# Designing a minibinder against a cold-shock protein

The target is a cold-shock protein from Alphaproteobacteria.

Target sequence: MQARPLTGTVKWFNHTKGYGFIEPDAGGKDVFVHITAVEKSRLPTLNEGQRVQFEEEIRNGKNAASNLQLV

Starting binder: SKYYRKLALKAAKKGRKKLLKEIKDLPKKVRKKLERKINGSFEGAESYLRADDEYISEDLLKDFIYGGMLYDMMKSLIREIERERKRLKRAQ

Predicted starting complex, target first:
């Protein structure tokens, strides 16, 4: 079964430190995003206000965004 | 480490309290909207900070407290609060 992707808005992203948070459209907790996931998604960076489609992945006990696409 | 995690969660709790106090004077509809945004941000950060010790580096926990993750998060939320205050002022 394939999980449906989430959508949200980049709340802030600090590209010097390599992380930020996405506000999900569905509400609830903001989702952490690391620059490695941004790079793996073939995006140069993220900026506040950008609309994104993403997946929520639990990796090494951390809940983080992956498979990002601008929408 | 348990020490830095406790420190980070304490700092987050203080920051959350400060922002919720900052919006107490706002009309109910705007205040509730901002409360949801503030709570969502801190719950997201706290969920991340509570991850298993084996997978969270001490450097990341120290960065939250001293390096600016909390600062970046607070700054973003303060910008949202200020935008709402400006909107309310123009409507007068």
């Amino acid at each position: 079964m394939q999980a449906r992707p989430l959508t949200g808005t980049v709340k802030w992203f600090n590209h010097t430190k390599g992380y930020g948070f996405i506000e999900p459209d569905a509400g609830g907790k903001d989702v952490f995003v690391h620059i490695t996931a941004v790079e793996k998604s073939r995006l140069p960076t993220l900026n506040e206000g950008q609309r994104v489609q993403f997946e929520e992945e639990i990796r090494n006990g951390k809940n983080a965004a992956s498979n990002l696409q601008l929408v | 480490s348990k020490y830095y995690r406790k420190l980070a969660l304490k700092a987050a709790k203080k920051g959350r309290k400060k922002l919720l106090k900052e919006i107490k004077d706002l009309p109910k509809k705007v205040r509730k909207k901002l409360e949801r945004k503030i709570n969502g941000s801190f719950e997201g950060a706290e969920s991340y900070l509570r991850a298993d010790d084996e997978y969270i580096s001490e450097d990341l926990l120290k960065d939250f407290i001293y390096g600016g993750m909390l600062y970046d998060m607070m700054k973003s939320l303060i910008r949202e609060i200020e935008r709402e205050r400006k909107r309310l002022k123009r409507a007068q």

All the structures and binding outcomes below come from computation, and none has been measured.

## Asp72Asn/Arg79Tyr

Asp72Asn/Arg79Tyr is expected to hurt binding badly. In the starting binder, Asp72 on helix 3 rests against the target's Trp12 and hydrogen bonds to its Asn14, while Arg79 forms a salt bridge with the target's Glu48. The variant removes both charges and has no reliable predicted pose, so its contacts are unknown and neither substitution can be singled out. The starting design remains the current lead.

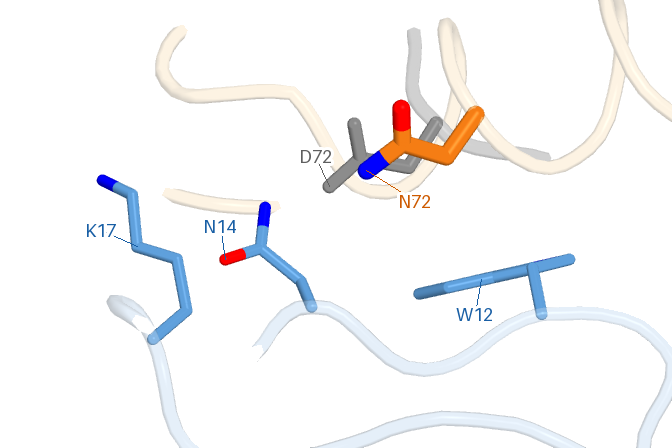
Asp72Asn near the target's Trp12, Asn14 and Lys17, with the old side chain in gray, the new one in orange and target residues in blue. Only one of the repeated predictions is pictured each time, with dashes for its possible hydrogen bonds; the discussion ignores those that don't recur across predictions.

## Glu43Ala/Leu60Phe/Met69Arg/Asp72Pro

With Glu43Ala/Leu60Phe/Met69Arg/Asp72Pro, binding is expected to suffer severely, and the model cannot place the binder with confidence. Glu43 and Leu60 only graze the target, but Met69 lies against its Trp12 and Tyr19. Arginine brings a charge to that greasy spot, and proline at 72 both removes the side chain that bonds to the target's Asn14 and tends to break helices. Either could plausibly do the damage.

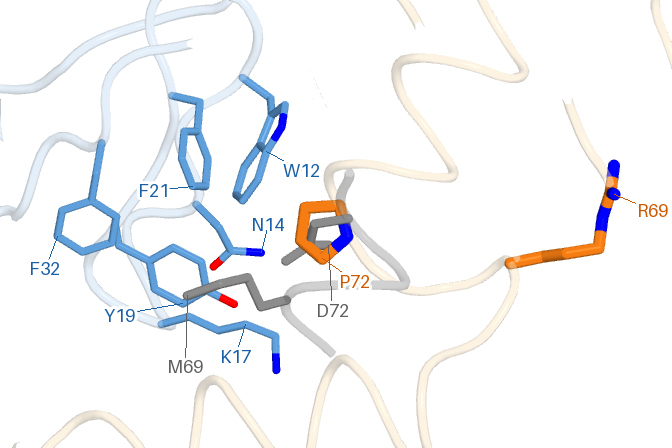
Asp72Pro and Met69Arg beside the target's Trp12, Asn14, Tyr19 and Phe21.

## Glu43Leu/Ala51Phe/Met69Phe/Arg83Leu

A large loss is also expected from Glu43Leu/Ala51Phe/Met69Phe/Arg83Leu. All the new side chains are hydrophobic. Phenylalanine replaces both the small Ala51, which sits against the target's Lys62, and the flexible Met69, while Leu83 cannot keep arginine's salt bridge to the target's Glu48. Crowding at 51 is one possibility, but no dependable pose emerges to check it against.

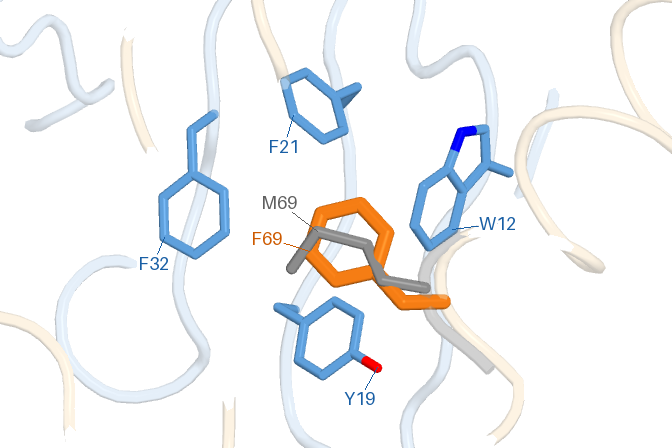
Met69Phe among the target's Trp12, Tyr19, Phe21 and Phe32.

## Tyr55Asp/Asp63Phe/Asp72Ser/Arg79Lys

Tyr55Asp/Asp63Phe/Asp72Ser/Arg79Lys is expected to hurt greatly, again leaving the binder's placement uncertain. In the current lead, the loop residue Tyr55 touches the target's Asn60, and Asp63 hydrogen bonds to the target's Tyr19, which a phenylalanine side chain cannot do. Lysine keeps the charge at 79, but serine gives up the one at 72. That loss of an acid is a suspect, though it is never tested alone.

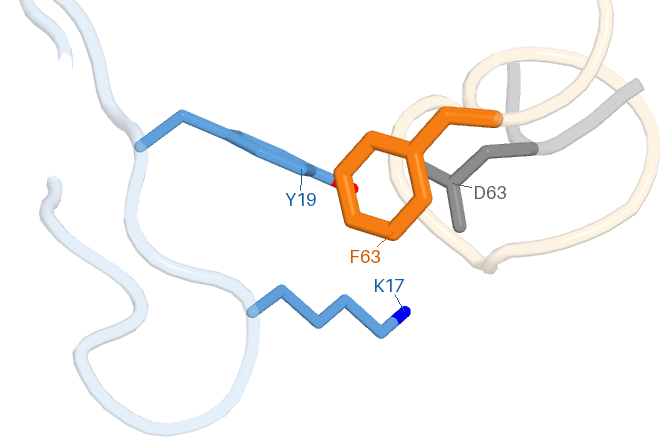
Asp63Phe near the target's Lys17 and Tyr19, with the variant laid onto the earlier design's pose.

## Ala45Trp/Asp63Met/Ser76Gln/Arg83Tyr

The substitutions Ala45Trp/Asp63Met/Ser76Gln/Arg83Tyr are expected to hurt. Trp45 on helix 2 makes fuller contact with the target's Phe21 than alanine does, and Asp72 gains a salt bridge to the target's Lys17. However, Met63 lies against the target's Tyr19 without a hydrogen bond, Gln76 loses serine's bond to the backbone of the target's Lys11, and Tyr83 gives up the bridge to its Glu48. The new contacts seem not to repay the lost polar ones.

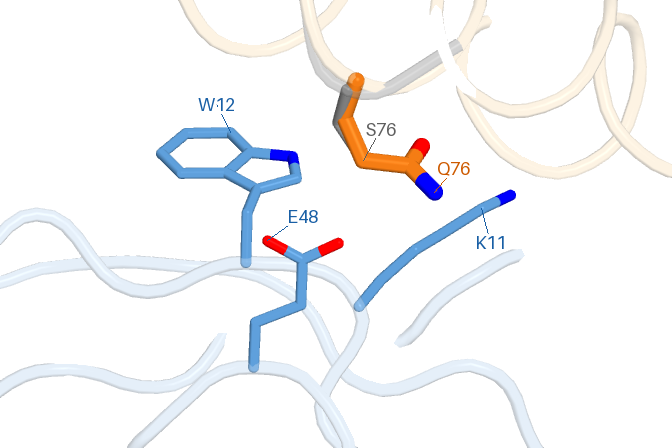
Ser76Gln with the target's Lys11, Trp12 and Glu48.

## Ala51Ser/Ile56Val/Met69Phe/Arg79Ala

Ala51Ser/Ile56Val/Met69Phe/Arg79Ala is expected to leave binding about where it is. Phe69 spreads across the target's aromatic patch, reaching Phe21 and Phe32 as well as Trp12 and Tyr19, and the binder's Tyr55 shifts toward the target's His34 and Thr36. Meanwhile, Ser51 and Val56 draw away from the target's Lys62, and the salt bridges to its Glu48 disappear. Gains and losses may simply cancel. The current lead stands, but the binder can evidently dock without Arg79.

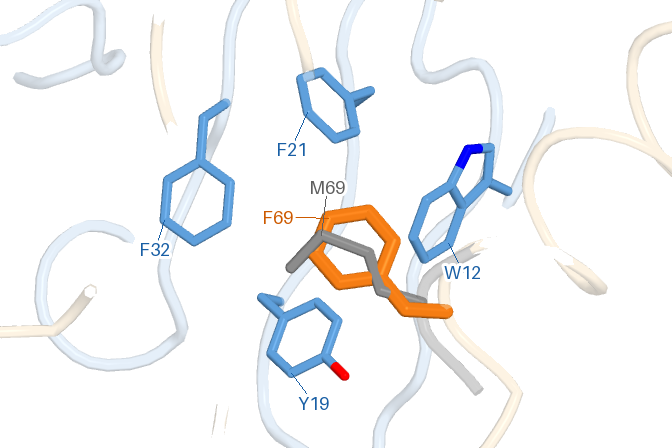
Met69Phe and the target's Trp12, Tyr19, Phe21 and Phe32.

## Ala51Met/Ile56Gln/Met69Phe/Arg79Met

Binding is expected to weaken with Ala51Met/Ile56Gln/Met69Phe/Arg79Met. Met51 stays against the target's Lys62, but Gln56 loses touch, and the bridges to the target's Glu48 vanish again. This time Phe69 covers the target's Trp12, Tyr19 and Phe21 without reaching Phe32, perhaps compensating less well. Phe69 has now appeared in variants with quite different outcomes, so the accompanying substitutions matter.

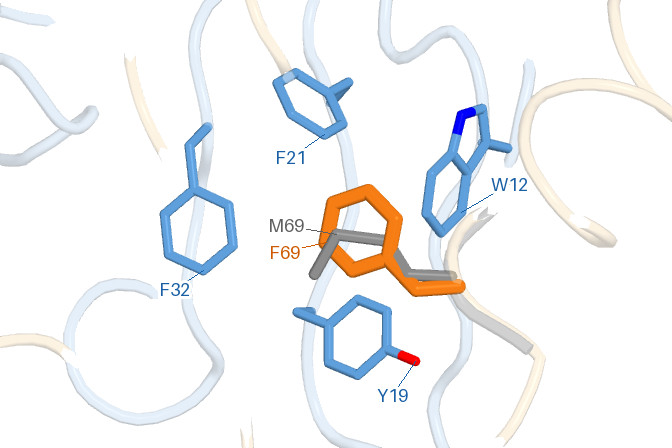
Met69Phe shown with the target's Trp12, Tyr19, Phe21 and Phe32.

## Glu43Gln/Tyr55Arg/Leu60Lys/Gly67Arg

Glu43Gln/Tyr55Arg/Leu60Lys/Gly67Arg is expected to help, and it becomes the current lead. Gln43 settles against the target's Lys29, yet Arg55 only brushes its Asn60, and Lys60 and Arg67 make no lasting contact.

The other gains come from unchanged binder residues. Met69 extends onto the target's Phe21 and Phe32, and Asp72 pairs with its Lys17, while Asp63 leaves its Tyr19. Helix 3 may be seating better on the aromatic patch, though the contacts do not reveal which substitution is responsible.

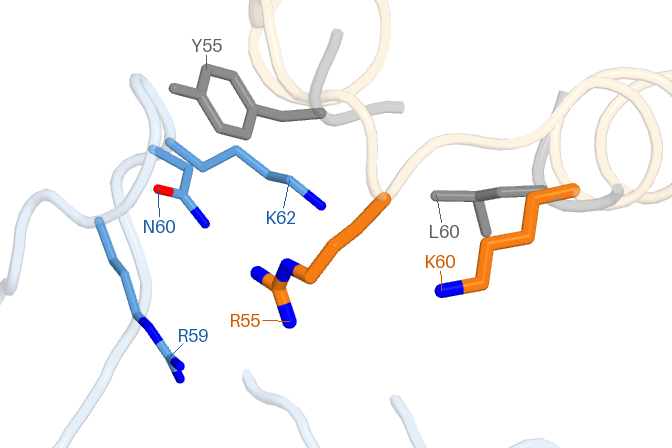
Tyr55Arg and Leu60Lys near the target's Arg59, Asn60 and Lys62, with the old binder laid onto the new pose.

## Phe64Glu/Asp72Glu

A further gain is expected from Phe64Glu/Asp72Glu, and both substitutions are carried forward. The longer Glu72 keeps aspartate's contact with the target's Trp12, its hydrogen bond to Asn14 and its salt bridge to Lys17. Unlike the earlier replacements here, it preserves the negative charge. Position 64 has no stable contact before or after, and the binder's Met73 eases off the target's Trp12, so the contacts do not explain the improvement.

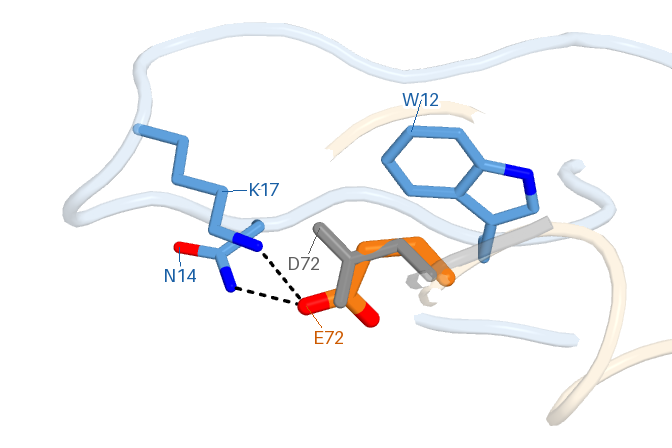
Asp72Glu alongside the target's Trp12, Asn14 and Lys17.

## Lys37Tyr/Gly44Arg/Ser47Asn/Arg79Trp

Lys37Tyr/Gly44Arg/Ser47Asn/Arg79Trp is expected to hurt heavily, and it yields no trustworthy pose. The current lead uses Lys37 and Arg79 for salt bridges to the target's Glu23 and Glu48, and Ser47 for a hydrogen bond to its Lys29. Aromatic rings cannot replace those charges. Gly44 also lies close to the target's Phe21, Lys29 and Asp30, where an arginine may not fit.

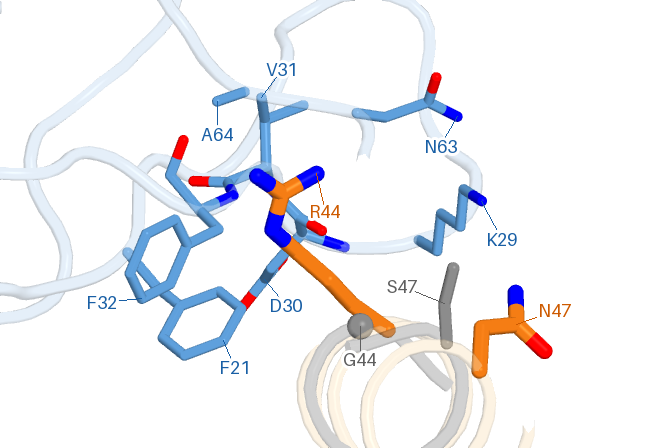
Gly44Arg and Ser47Asn near the target's Phe21, Lys29, Asp30 and Phe32, with the variant laid onto the earlier design's pose.

## Ile65Trp/Met69Trp

The pair Ile65Trp/Met69Trp is expected to hurt a great deal. Both positions keep their backbone hydrogen bonds to the target's Tyr19. Trp65 now lies against the target's Tyr19 and Phe32, while Trp69 retains Trp12, Tyr19 and Phe21 but loses methionine's contact with Phe32. The target's Lys17 switches partners from the binder's Glu72 to Glu64.

These contacts do not account for so large a drop. One possibility is that such bulky rings, a helical turn apart, sit less comfortably than the smaller side chains they replace.

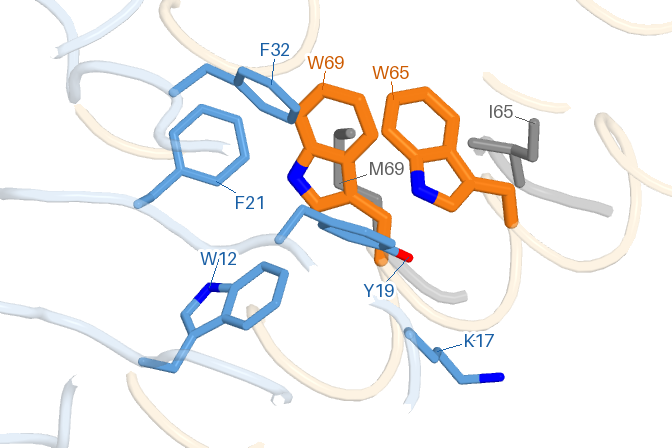
Ile65Trp and Met69Trp against the target's Trp12, Tyr19, Phe21 and Phe32.

## Gly40Glu/Ala51Val/Ser76Lys/Glu80Asp

Gly40Glu/Ala51Val/Ser76Lys/Glu80Asp is expected to set binding far back, with no convincing docked structure. Gly40 normally brings helix 2 close enough for a backbone hydrogen bond to the target's Asp30, and glutamate adds bulk and a like charge there. Lys76 puts a positive charge where serine bonds to the backbone of the target's Lys11. Val51 enlarges a residue that meets the target's Lys62, and Asp80 shortens one that pairs with its Lys11. The blame cannot be divided.

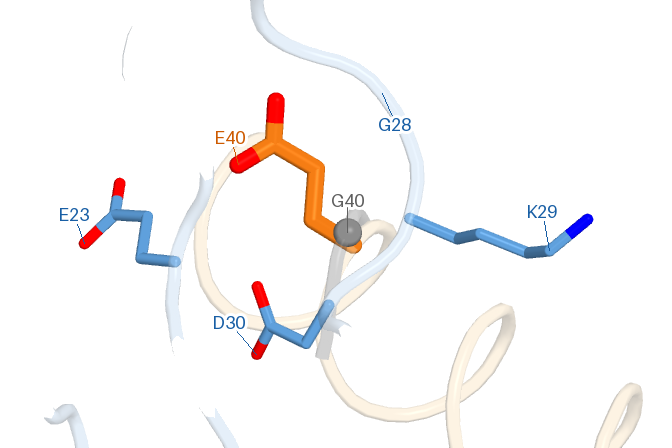
Gly40Glu beside the target's Glu23, Gly28, Lys29 and Asp30.

## Ile65Leu/Met69Leu/Glu72Ile/Ser76Glu

A steep loss is expected from Ile65Leu/Met69Leu/Glu72Ile/Ser76Glu, and the pose is again unresolved. All these positions line the contact face of helix 3. The leucines preserve hydrophobic character, although a branched side chain may follow the target's aromatic patch less well than Met69. Ile72 cannot form glutamate's bonds to the target's Asn14 and Lys17, and Glu76 replaces the small serine beside its Trp12.

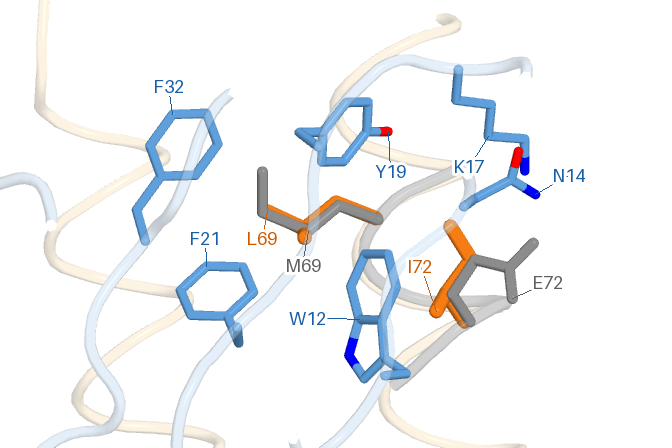
Met69Leu and Glu72Ile near the target's Trp12, Asn14, Lys17 and Tyr19, with the variant laid onto the earlier design's pose.

## Ser41Asn/Gly68Arg/Met73Arg/Leu77Asp

Ser41Asn/Gly68Arg/Met73Arg/Leu77Asp is expected to hurt sharply, and the model finds no clear way to dock it. Ser41 hydrogen bonds to the target's Lys11 and Asp30 in the current lead, whereas Gly68, Met73 and Leu77 only skim the target. Even so, arginine at 68 may be repelled by the target's nearby Lys17, and charges at 73 and 77 could disturb the binder's own packing.

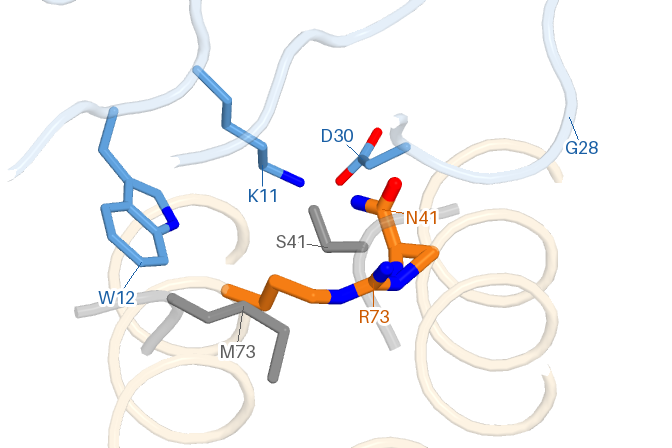
Met73Arg and Ser41Asn with the target's Lys11, Trp12, Gly28 and Asp30.

## Gln43Asp/Ala45Ile/Met73Ala/Glu80Ala

Gln43Asp/Ala45Ile/Met73Ala/Glu80Ala is expected to help and takes over as the current lead. Ile45 rests on the target's Phe21, which alanine hardly reaches. Asp43 keeps the contact with the target's Lys29 and offers an opposite charge, while Ala73 still just grazes its Trp12. Ala80 gives up a salt bridge to the target's Lys11 but also removes an acid from beside its Glu23.

Better packing and less repulsion may together outweigh the losses, which include Ser41's hydrogen bonds and Met69's backbone bond to the target's Tyr19.

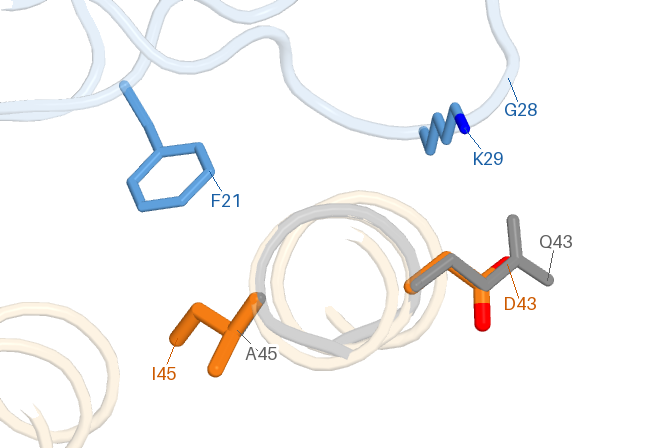
Gln43Asp and Ala45Ile next to the target's Phe21, Gly28 and Lys29.

## Gly40Lys/Leu77Ser

Gly40Lys/Leu77Ser is expected to hurt. Lys40 keeps glycine's backbone bond to the target's Asp30 and adds a salt bridge to Glu23, a hydrogen bond to the backbone of Pro24, and contact with Gly27 and Gly28. Ser77 loses leucine's faint contact with the target's Lys11, and the binder's Asp52 loses its bridge to the target's Lys62. The richer contacts at 40 do not explain the decline, which might instead reflect a shifted pose or poorer helix packing around Ser77.

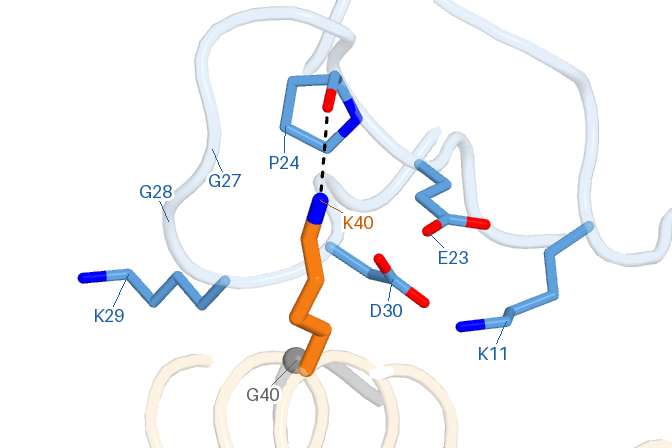
Gly40Lys among the target's Glu23, Pro24, Gly27, Gly28 and Asp30.

## What this target wants from a binder

The best design is the Gln43Asp/Ala45Ile/Met73Ala/Glu80Ala variant, which also inherits Tyr55Arg/Leu60Lys/Gly67Arg and Phe64Glu/Asp72Glu. It is predicted to bind far better than the starting design, with a confidently modelled interface.

Final binder: SKYYRKLALKAAKKGRKKLLKEIKDLPKKVRKKLERKINGSFDGIESYLRADDERISEDKLKDEIYRGMLYEAMKSLIRAIERERKRLKRAQ

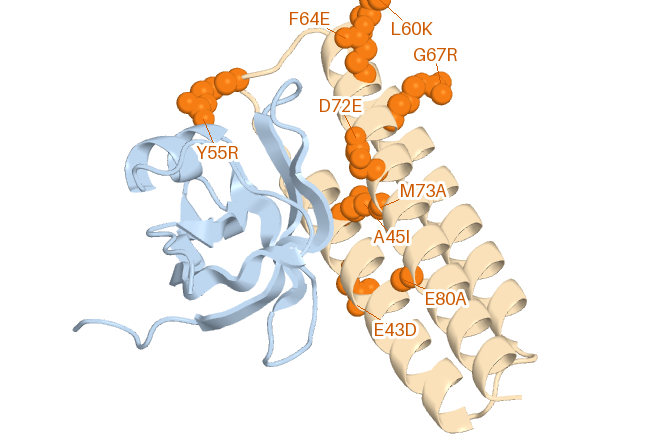
The final complex, with the target in pale blue, the binder in pale orange and side chains that differ from the start as orange spheres.

The predictions favor hydrophobic cover for the target's exposed aromatic rings. The binder's Ile45 meets Phe21, Tyr48 meets Phe32, Ile65 meets Tyr19, and Met69 spans Tyr19, Phe21 and Phe32. Moderate size looks safest at 45, 65 and 69, since no variant with an aromatic ring at those positions improves on its parent.

Around that patch, the predictions favor matched charges. An acid at binder position 72 lies on the target's Trp12 and bonds to its Asn14, and every variant lacking that acid fares far worse, though always alongside other substitutions. The binder's Lys37, Asp52 and Arg79 pair with the target's Glu23, Lys62 and Glu48 respectively, although Arg79 appears negotiable. The binder's Asp43 and Ser47 attend the target's Lys29.

Finally, the predictions favor keeping small residues where the chains come close, notably the binder's Gly40, Gly44, Ala51 and Ser76. They argue against crowding these sites, pairing tryptophans at 65 and 69, or assuming that more contacts mean a better design. Because the substitutions come in groups, these preferences are inferences about combinations, and no single residue's contribution is established.